Q: The target is a low-complexity protein from Cyanobacteriota.

Target sequence: MRFFHLATLGLIAPLFLSNPVQAFDPIHVQKLLSTGECSGCDLSGADLRGAHLIGADLREANLKGANLTDANLEGADLSGANLMGANLTEAFLTNADMRQTNLDGVNFAQATINDANVYGASMNDLNITNATIYNTAIGVGGEDLEDYKGWP

Starting binder sequence: MKKKIKIDINKPFKFSKHVIKKHKKKTEKLLKEGKADELVERVGNSEPIQKFIYDNFGKDLYDKYF

Predicted structure:
């Protein structure tokens, strides 16, 4: 059995090359949870269920496919983040800044999204089943940021 | 196998330095413009954001408006 096969296919240098990094950086998760400071972090696919991320700095973070079920993101800054395909079921996003985010395929089922800023976000294929949405232009677009004033 | 992330639910949360700076600047602007009523309305009943006000602007400002 050739050890080379693992080096070329699965772990080091696969024949087809693995997909782009789909696994989070554990050090970035630790930094996020301990300090709340994770601008530009790689958190793709991270298990952040129930995380206390109130007021976190997640600007431009890679959260693609992350599990944020039950996470509290109240007041967090997610502007420019990639949340494509992330699971935000039952998450708290009140006063979150999600400007210019990629929200494509996000599951917001039963989430609370009050007074959040979604200006310029991409919002294809959302699931908002039973979500609580107030003063937030989630879904079909049409946002009046001049009238929305959420957390200053 | 998923890694377990230890979260101490009794640990006080702390806003990031970026979020503090951003919202201090905006809050100070509202107060300078005489718009304290707007600040109160926009903070509302959010316990985390009221704590932000207490921690970053002090007890006297917090007691005056909240």
């Amino acid at each position: 059995m050739r050890f080379f096969h693992l080096a070329t296919l699965g772990l080091i240098a696969p024949l087809f090359l693995s997909n782009p990094v789909q696994a989070f950086d554990p050090i970035h998760v630790q930094k996020l949870l301990s300090t709340g400071e994770c601008s530009g972090c790689d958190l793709s696919g991270a298990d952040l269920r129930g995380a206390h991320l109130i007021g976190a700095d997640l600007r431009e973070a890679n959260l693609k496919g992350a599990n944020l079920t039950d996470a509290n993101l109240e007041g967090a800054d997610l502007s420019g983040a990639n949340l494509m395909g992330a699971n935000l079921t039952e998450a708290f996003l009140t006063n979150a800044d999600m400007r210019q985010t990629n929200l494509d395929g996000v599951n917001f089922a039963q989430a609370t999204i009050n007074d959040a800023n979604v200006y310029g976000a991409s919002m294809n294929d959302l699931n908002i089943t039973n979500a609580t949405i107030y003063n937030t232009a989630i879904g079909v677009g049409g946002e009046d940021l001049e009238d929305y004033k959420g957390w200053p | 196998m998923k890694k377990k992330i230890k979260i101490d639910i009794n640990k006080p949360f702390k806003f990031s330095k970026h979020v503090i700076k951003k919202h201090k600047k905006k809050t100070e602007k509202l107060l300078k413009e005489g718009k304290a009523d707007e600040l109160v309305e926009r903070v509302g009943n959010s316990e985390p954001i009221q704590k932000f006000i207490y921690d970053n602007f002090g007890k006297d400002l917090y007691d005056k408006y909240f």

A: All the structures and outcomes here come from computation, not from experiment.

Q: What does V19L do in the binder's first helix?

A: This design is predicted to bind more weakly than the start. Binder Val19 rests against the target's Gly55 and Trp151, whereas the leucine version cannot be placed reliably. A longer side chain may not fit there.

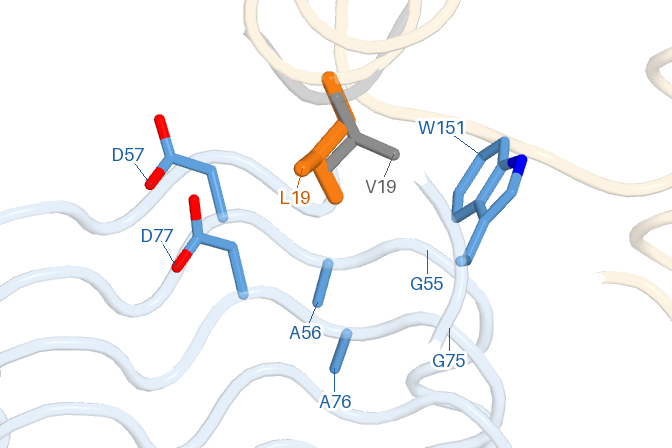
V19L is shown with the old side chain in gray, the new one in orange and target residues, including Gly55 and Trp151, in blue. Throughout, dashed lines are the polar contacts of just the one model drawn; the text counts only contacts that most of the models share.

Q: What about H18S, one residue earlier?

A: The modelled interaction gets weaker. Binder His18 lies against the target's Asp57, Arg59 and Asp77, hydrogen bonding to the latter two. Serine is probably too short to span that charged patch, though its placement is uncertain.

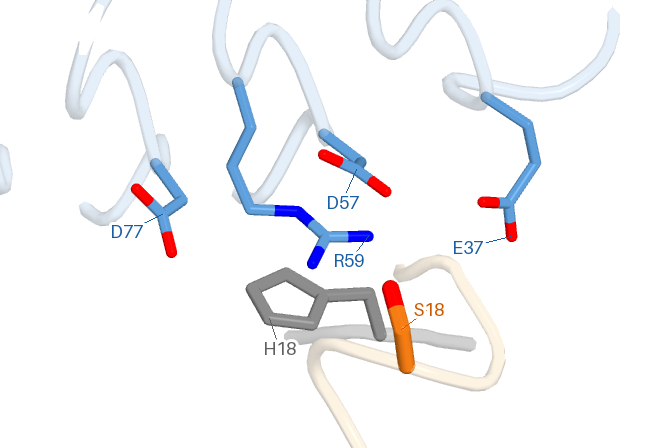
H18S is overlaid on the earlier pose, beside target Asp57, Arg59 and Asp77.

Q: How does R42V fare in the second helix?

A: It is predicted to be harmful. Binder Arg42 touches the target's Gly150 and Pro152 and hydrogen bonds to the Gly150 backbone. Valine's side chain lacks both the reach and the donor groups for that, and no dependable complex emerges.

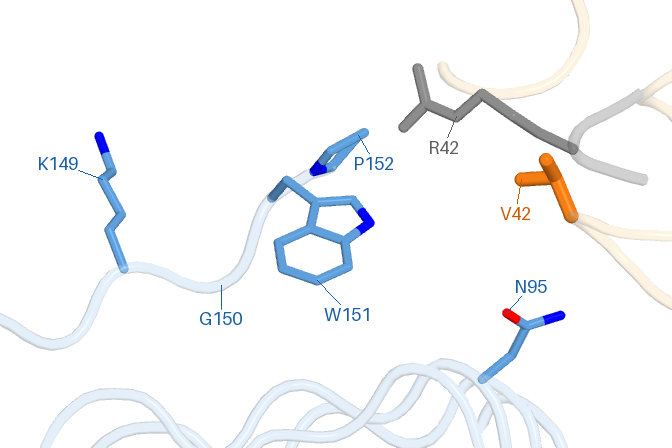
R42V appears with target Gly150, Trp151 and Pro152.

Q: And R42Y at the same position?

A: This too is expected to be a weaker binder, so the start remains the incumbent, the best design so far. Tyrosine's contacts are unresolved, but its rigid, neutral ring may be a poor substitute for a flexible, positive chain.

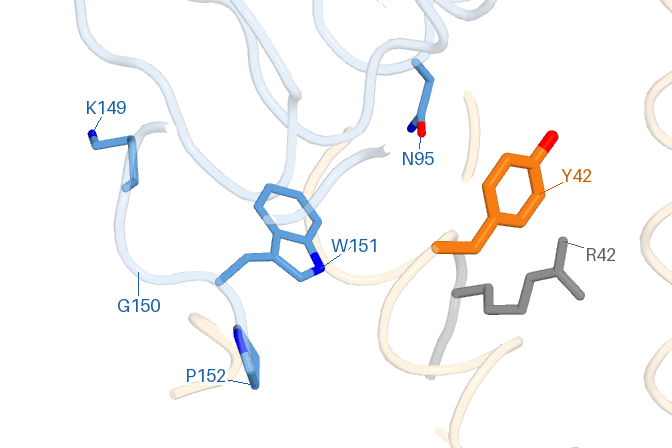
R42Y is drawn near target Asn95, Gly150 and Pro152.

Q: What happens with V19T?

A: The design is predicted to bind more tightly and becomes the incumbent. Threonine has roughly valine's shape but replaces a methyl with a hydroxyl. Binder Thr19 still touches target Gly55 and now hydrogen bonds to its backbone, while giving up the contact with Trp151.

The binder also shifts. Its His23 trades a hydrogen bond to the backbone of target Pro152 for one to that of Gly75, and its Arg42 backbone bonds to target Asn95. Binder Phe15 and Leu30 lose touch with target Trp151 and Pro152, respectively. The benefit may therefore reflect both the new hydroxyl and the new seating.

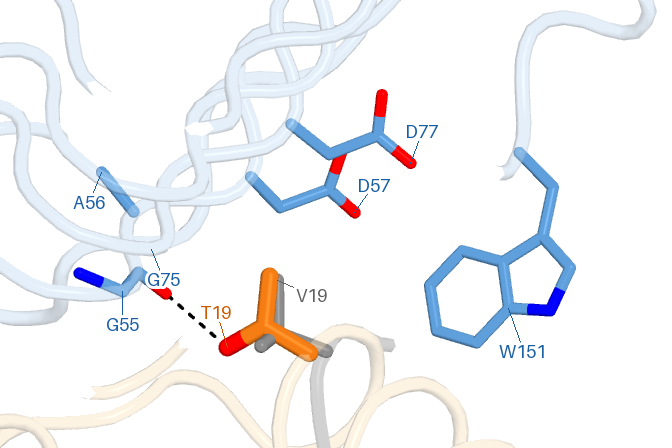
V19T is shown among target Gly55, Gly75 and Trp151.

Q: With Thr19 carried forward, what does S46Q do?

A: The modelled interaction gets much weaker. Binder Ser46, in the loop between the second and third helices, hydrogen bonds to target Glu74. Glutamine can also donate hydrogen bonds, so its length may be the trouble, but there is no trustworthy structure to confirm this.

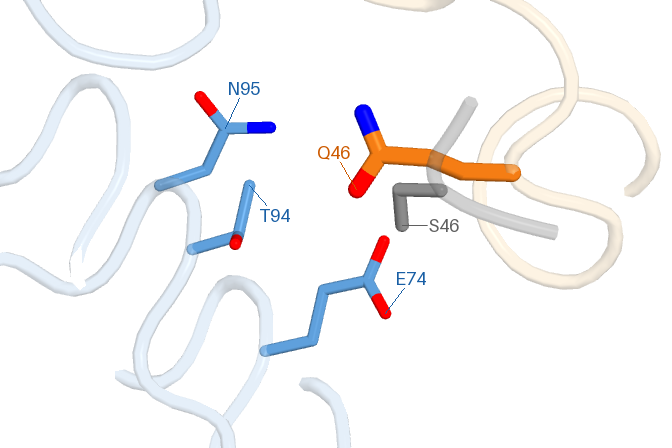
S46Q appears beside target Glu74, Thr94 and Asn95.

Q: How does T19I compare with the incumbent?

A: It is expected to be a far weaker binder, and its position on the target is unclear. Isoleucine removes the hydroxyl that can bond to the backbone of target Gly55 and adds bulk. Together with leucine, it suggests that this site has little room for larger hydrocarbons.

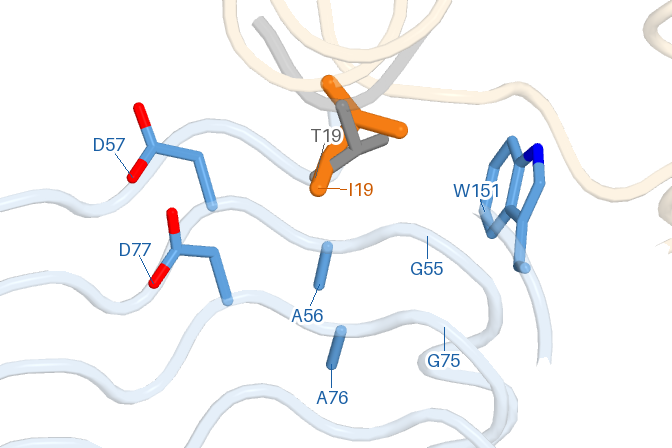
T19I is drawn with target Gly55, Asp57 and Gly75.

Q: What about S16T, in the loop before the first helix?

A: It is predicted to be harmless but brings no gain, so Ser16 stays. That binder serine touches target Glu37 and Asp57 and hydrogen bonds to the Gly55 backbone. Threonine instead leans on target Gly36 and Glu37, and the backbone of binder Lys17 loses its bond to Glu37. The contacts do not explain why these losses cost so little.

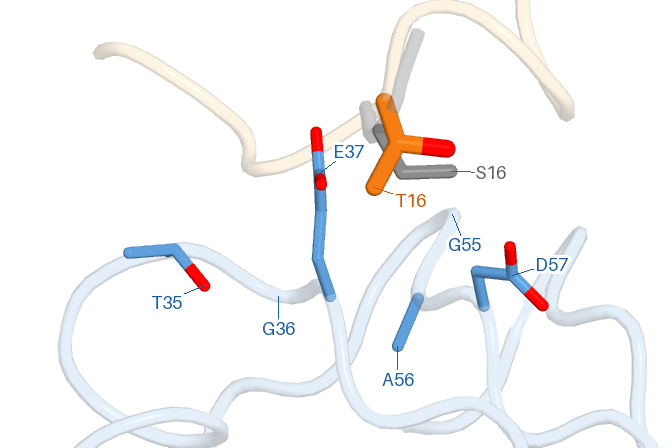
S16T is shown near target Gly36, Glu37 and Gly55.

Q: What comes of V43N in the second helix?

A: The design is predicted to bind more weakly. Binder Val43 only grazes target Asn95, and asparagine makes a hydrogen bond to it. Elsewhere, however, binder His18 loses its bond to target Arg59, and binder Arg42 comes off target Trp151. Those losses may outweigh the added bond.

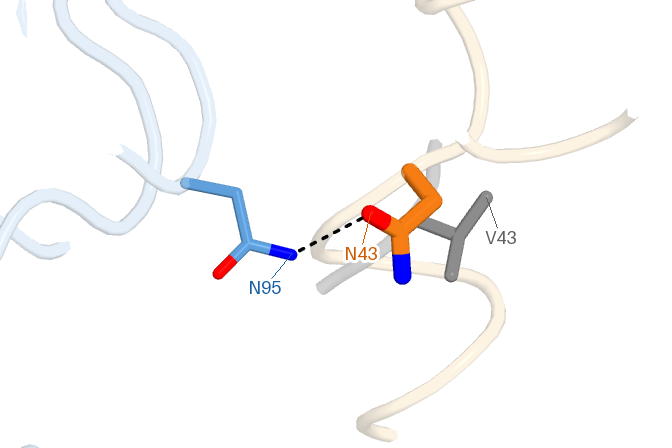
V43N appears with target Asn95.

Q: What does H18S do now that Thr19 is present?

A: It is predicted to be very harmful. The histidine's hydrogen bonds to target Arg59 and Asp77 are still there in the incumbent, and with serine the binder finds no convincing placement. Thr19 apparently cannot compensate for losing its neighbor's ring.

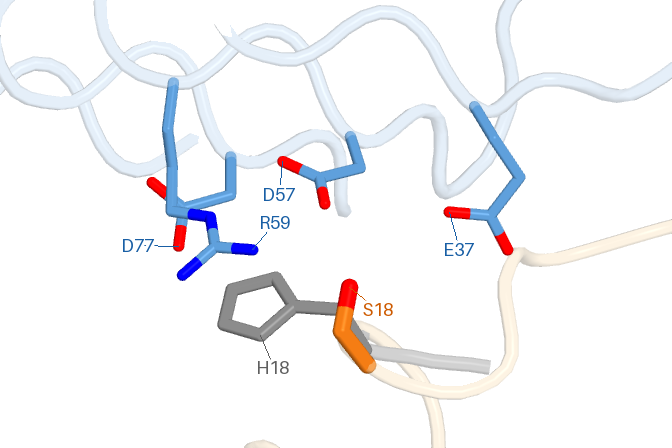
H18S is laid onto the earlier pose, with target Asp57, Arg59 and Asp77.

Q: And S16F?

A: The modelled interaction gets far weaker, leaving the new contacts uncertain. Binder Ser16 sits close against the backbone of target Gly55. Since threonine is tolerated, the likely problem is phenylalanine's large ring, its lack of a hydroxyl, or both.

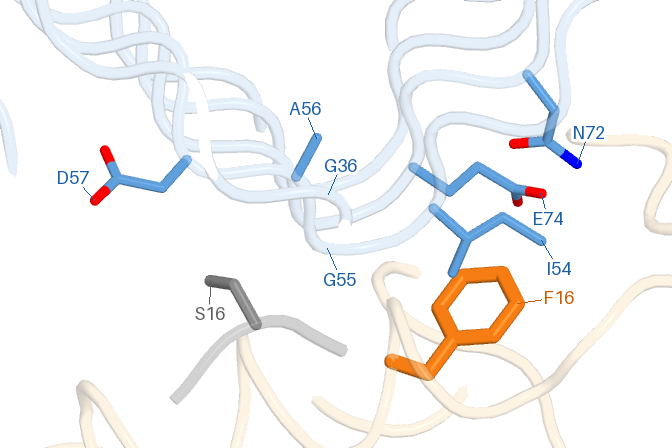
S16F is overlaid on the earlier pose, near target Ile54, Gly55 and Asp57.

Q: How does R42K fare?

A: It is expected to be a stronger binder, and the edit joins V19T in the incumbent. Like the arginine it replaces, binder Lys42 bonds through its backbone to target Asn95 and touches Asp115 and Trp151, but it also reaches Tyr148. Binder Lys26 gains a hydrogen bond to the backbone of target Gly150, and binder Glu38 gains one to Tyr148, while binder His23 stops resting on target Gly75.

Considering valine and tyrosine, both made in the starting design, this position seems to prefer a flexible, positive side chain. Lysine's smaller tip may settle more easily beside the target's C-terminal loop.

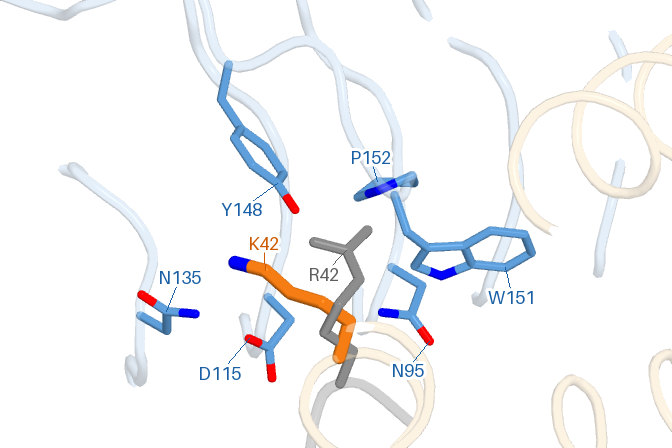
R42K is drawn among target Asn95, Asp115, Tyr148 and Trp151.

Q: With Lys42 in place, what does T19S do?

A: This design is predicted to bind much more weakly, even though serine keeps both the contact and the hydrogen bond with target Gly55. Binder His23 regains its contact with target Gly75, but binder Lys26 and Glu38 lose their new bonds, and binder Leu39 leaves target Trp151. Threonine's methyl may help hold the whole arrangement, since the hydroxyl alone seems insufficient.

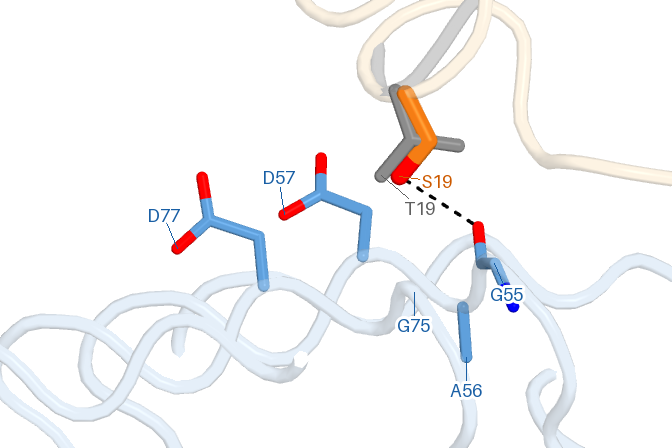
T19S appears beside target Gly55, Asp57 and Gly75.

Q: What happens with H18E?

A: The edit is predicted to be very harmful, and no reliable complex results. Glutamate could in principle pair with target Arg59, but histidine's other partners are Asp57 and Asp77. Repulsion from those acids is a plausible cause.

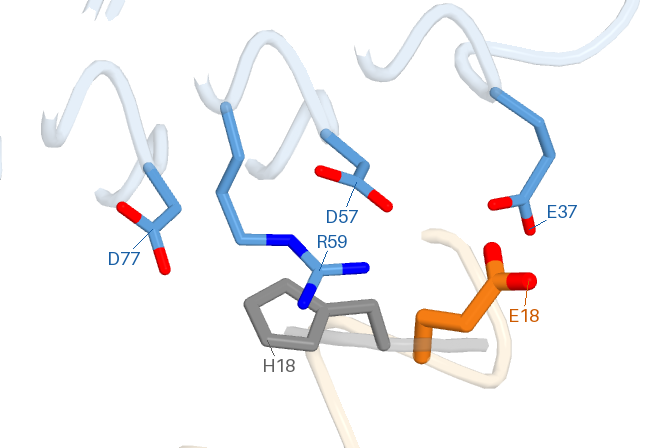
H18E is superimposed on the earlier pose, beside target Asp57, Arg59 and Asp77.

Q: What about K22H, further along the first helix?

A: The modelled interaction gets much weaker. Binder Lys22 forms salt bridges with target Asp77 and Asp97, whereas histidine, shorter and mostly neutral, merely brushes Pro152. The bonds from binder Lys26 and Glu38 disappear as well. New contacts from binder Leu30 to target Pro152 and from binder Val43 to target Trp151 apparently cannot replace these polar links.

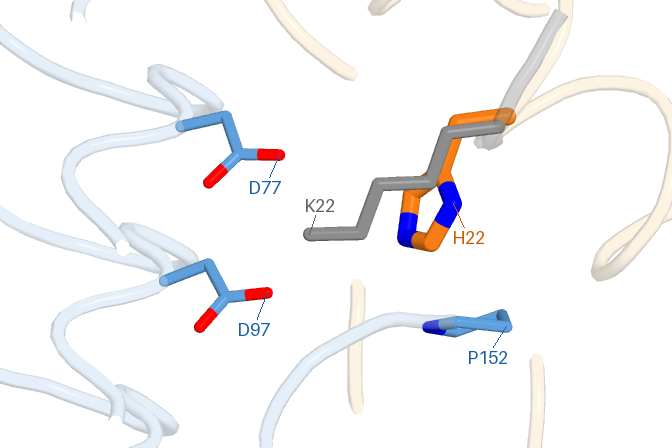
K22H is shown with target Asp77, Asp97 and Pro152.

Q: How does H18S fare alongside both Thr19 and Lys42?

A: It is expected to be a far weaker binder, again without a well-defined complex. Serine has now fallen short in three backgrounds, which suggests a persistent need for histidine's reach to target Arg59 and Asp77.

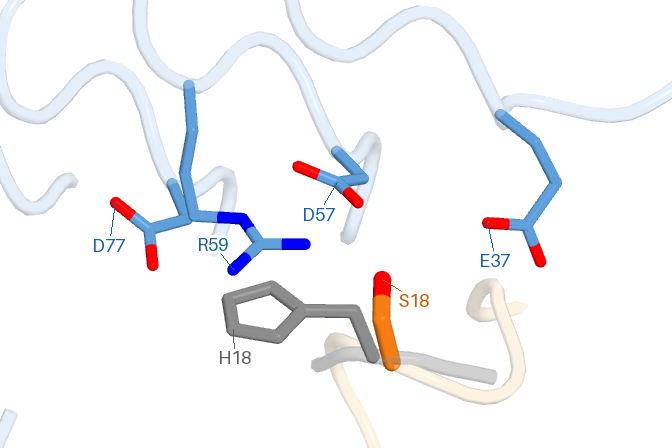
H18S is placed on the earlier pose, near target Glu37, Asp57, Arg59 and Asp77.

Q: What does F15N do in the loop before the first helix?

A: The design is predicted to bind much more weakly. Binder Phe15 covers target Ile54 and Gly55, and a small, polar asparagine probably cannot bury that nonpolar surface as well. Where the altered binder sits is uncertain.

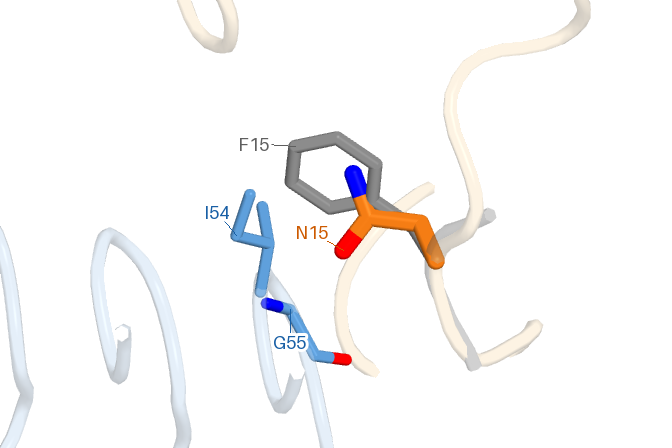
F15N appears next to target Ile54 and Gly55.

Q: And I49M in the third helix?

A: It is predicted to be helpful and is kept. Binder Ile49 touches target Asn95 and Trp151, while methionine touches only Asn95. Binder His23 loses contact with target Trp151 and regains it with Gly75, and binder Glu38 loses its bond to target Tyr148. An unbranched, flexible side chain may ease the fit, but the contacts do not clearly explain the gain.

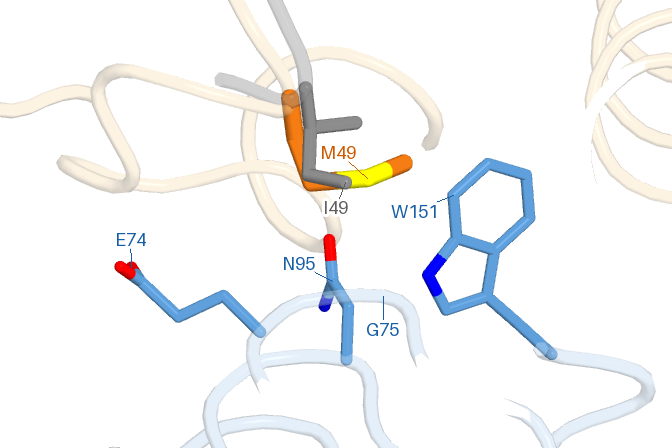
I49M is drawn with target Glu74, Gly75, Asn95 and Trp151.

Q: Which design is best overall?

A: It is V19T+R42K+I49M, which is predicted to bind far more tightly than the start and has a confidently modelled interface.

Final sequence: MKKKIKIDINKPFKFSKHTIKKHKKKTEKLLKEGKADELVEKVGNSEPMQKFIYDNFGKDLYDKYF

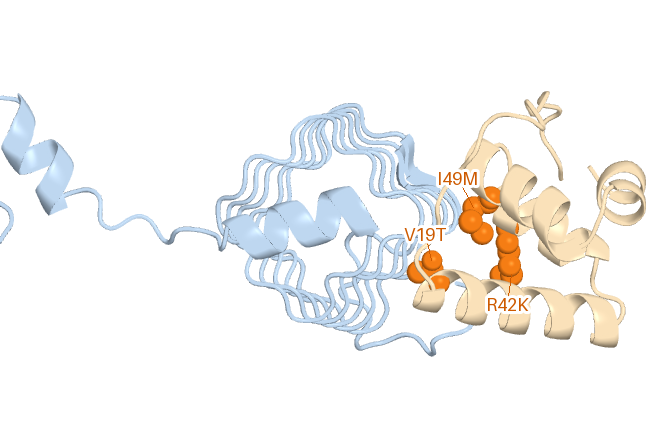
The whole final complex is shown with the target in pale blue, the binder in pale orange and the side chains of V19T+R42K+I49M as orange spheres.

Q: What does this target want from a binder?

A: The predictions favor a first helix that matches the target's exposed backbone and acidic patch. Binder His18 lies across target Asp57, Arg59 and Asp77, and binder Lys22 brings a long, positive side chain to Asp77 and Asp97. Position 19 does best with threonine, which is small and branched and offers a hydroxyl to the backbone of target Gly55.

In the binder's loops, they favor hydrophobic Phe15 over target Ile54, serine or threonine at position 16, and short, polar Ser46 facing target Glu74. In the later helices, they prefer flexible side chains, with Lys42 against target Trp151 and Met49 beside target Asn95.

They argue against extra bulk at binder positions 19 and 46, an aromatic ring at 16 or 42, valine at 42, serine or an acid at 18, asparagine at 15, and losing the salt bridges at 22. As Ser19 and Asn43 illustrate, keeping or adding a hydrogen bond can still leave predicted binding weaker when contacts elsewhere are lost.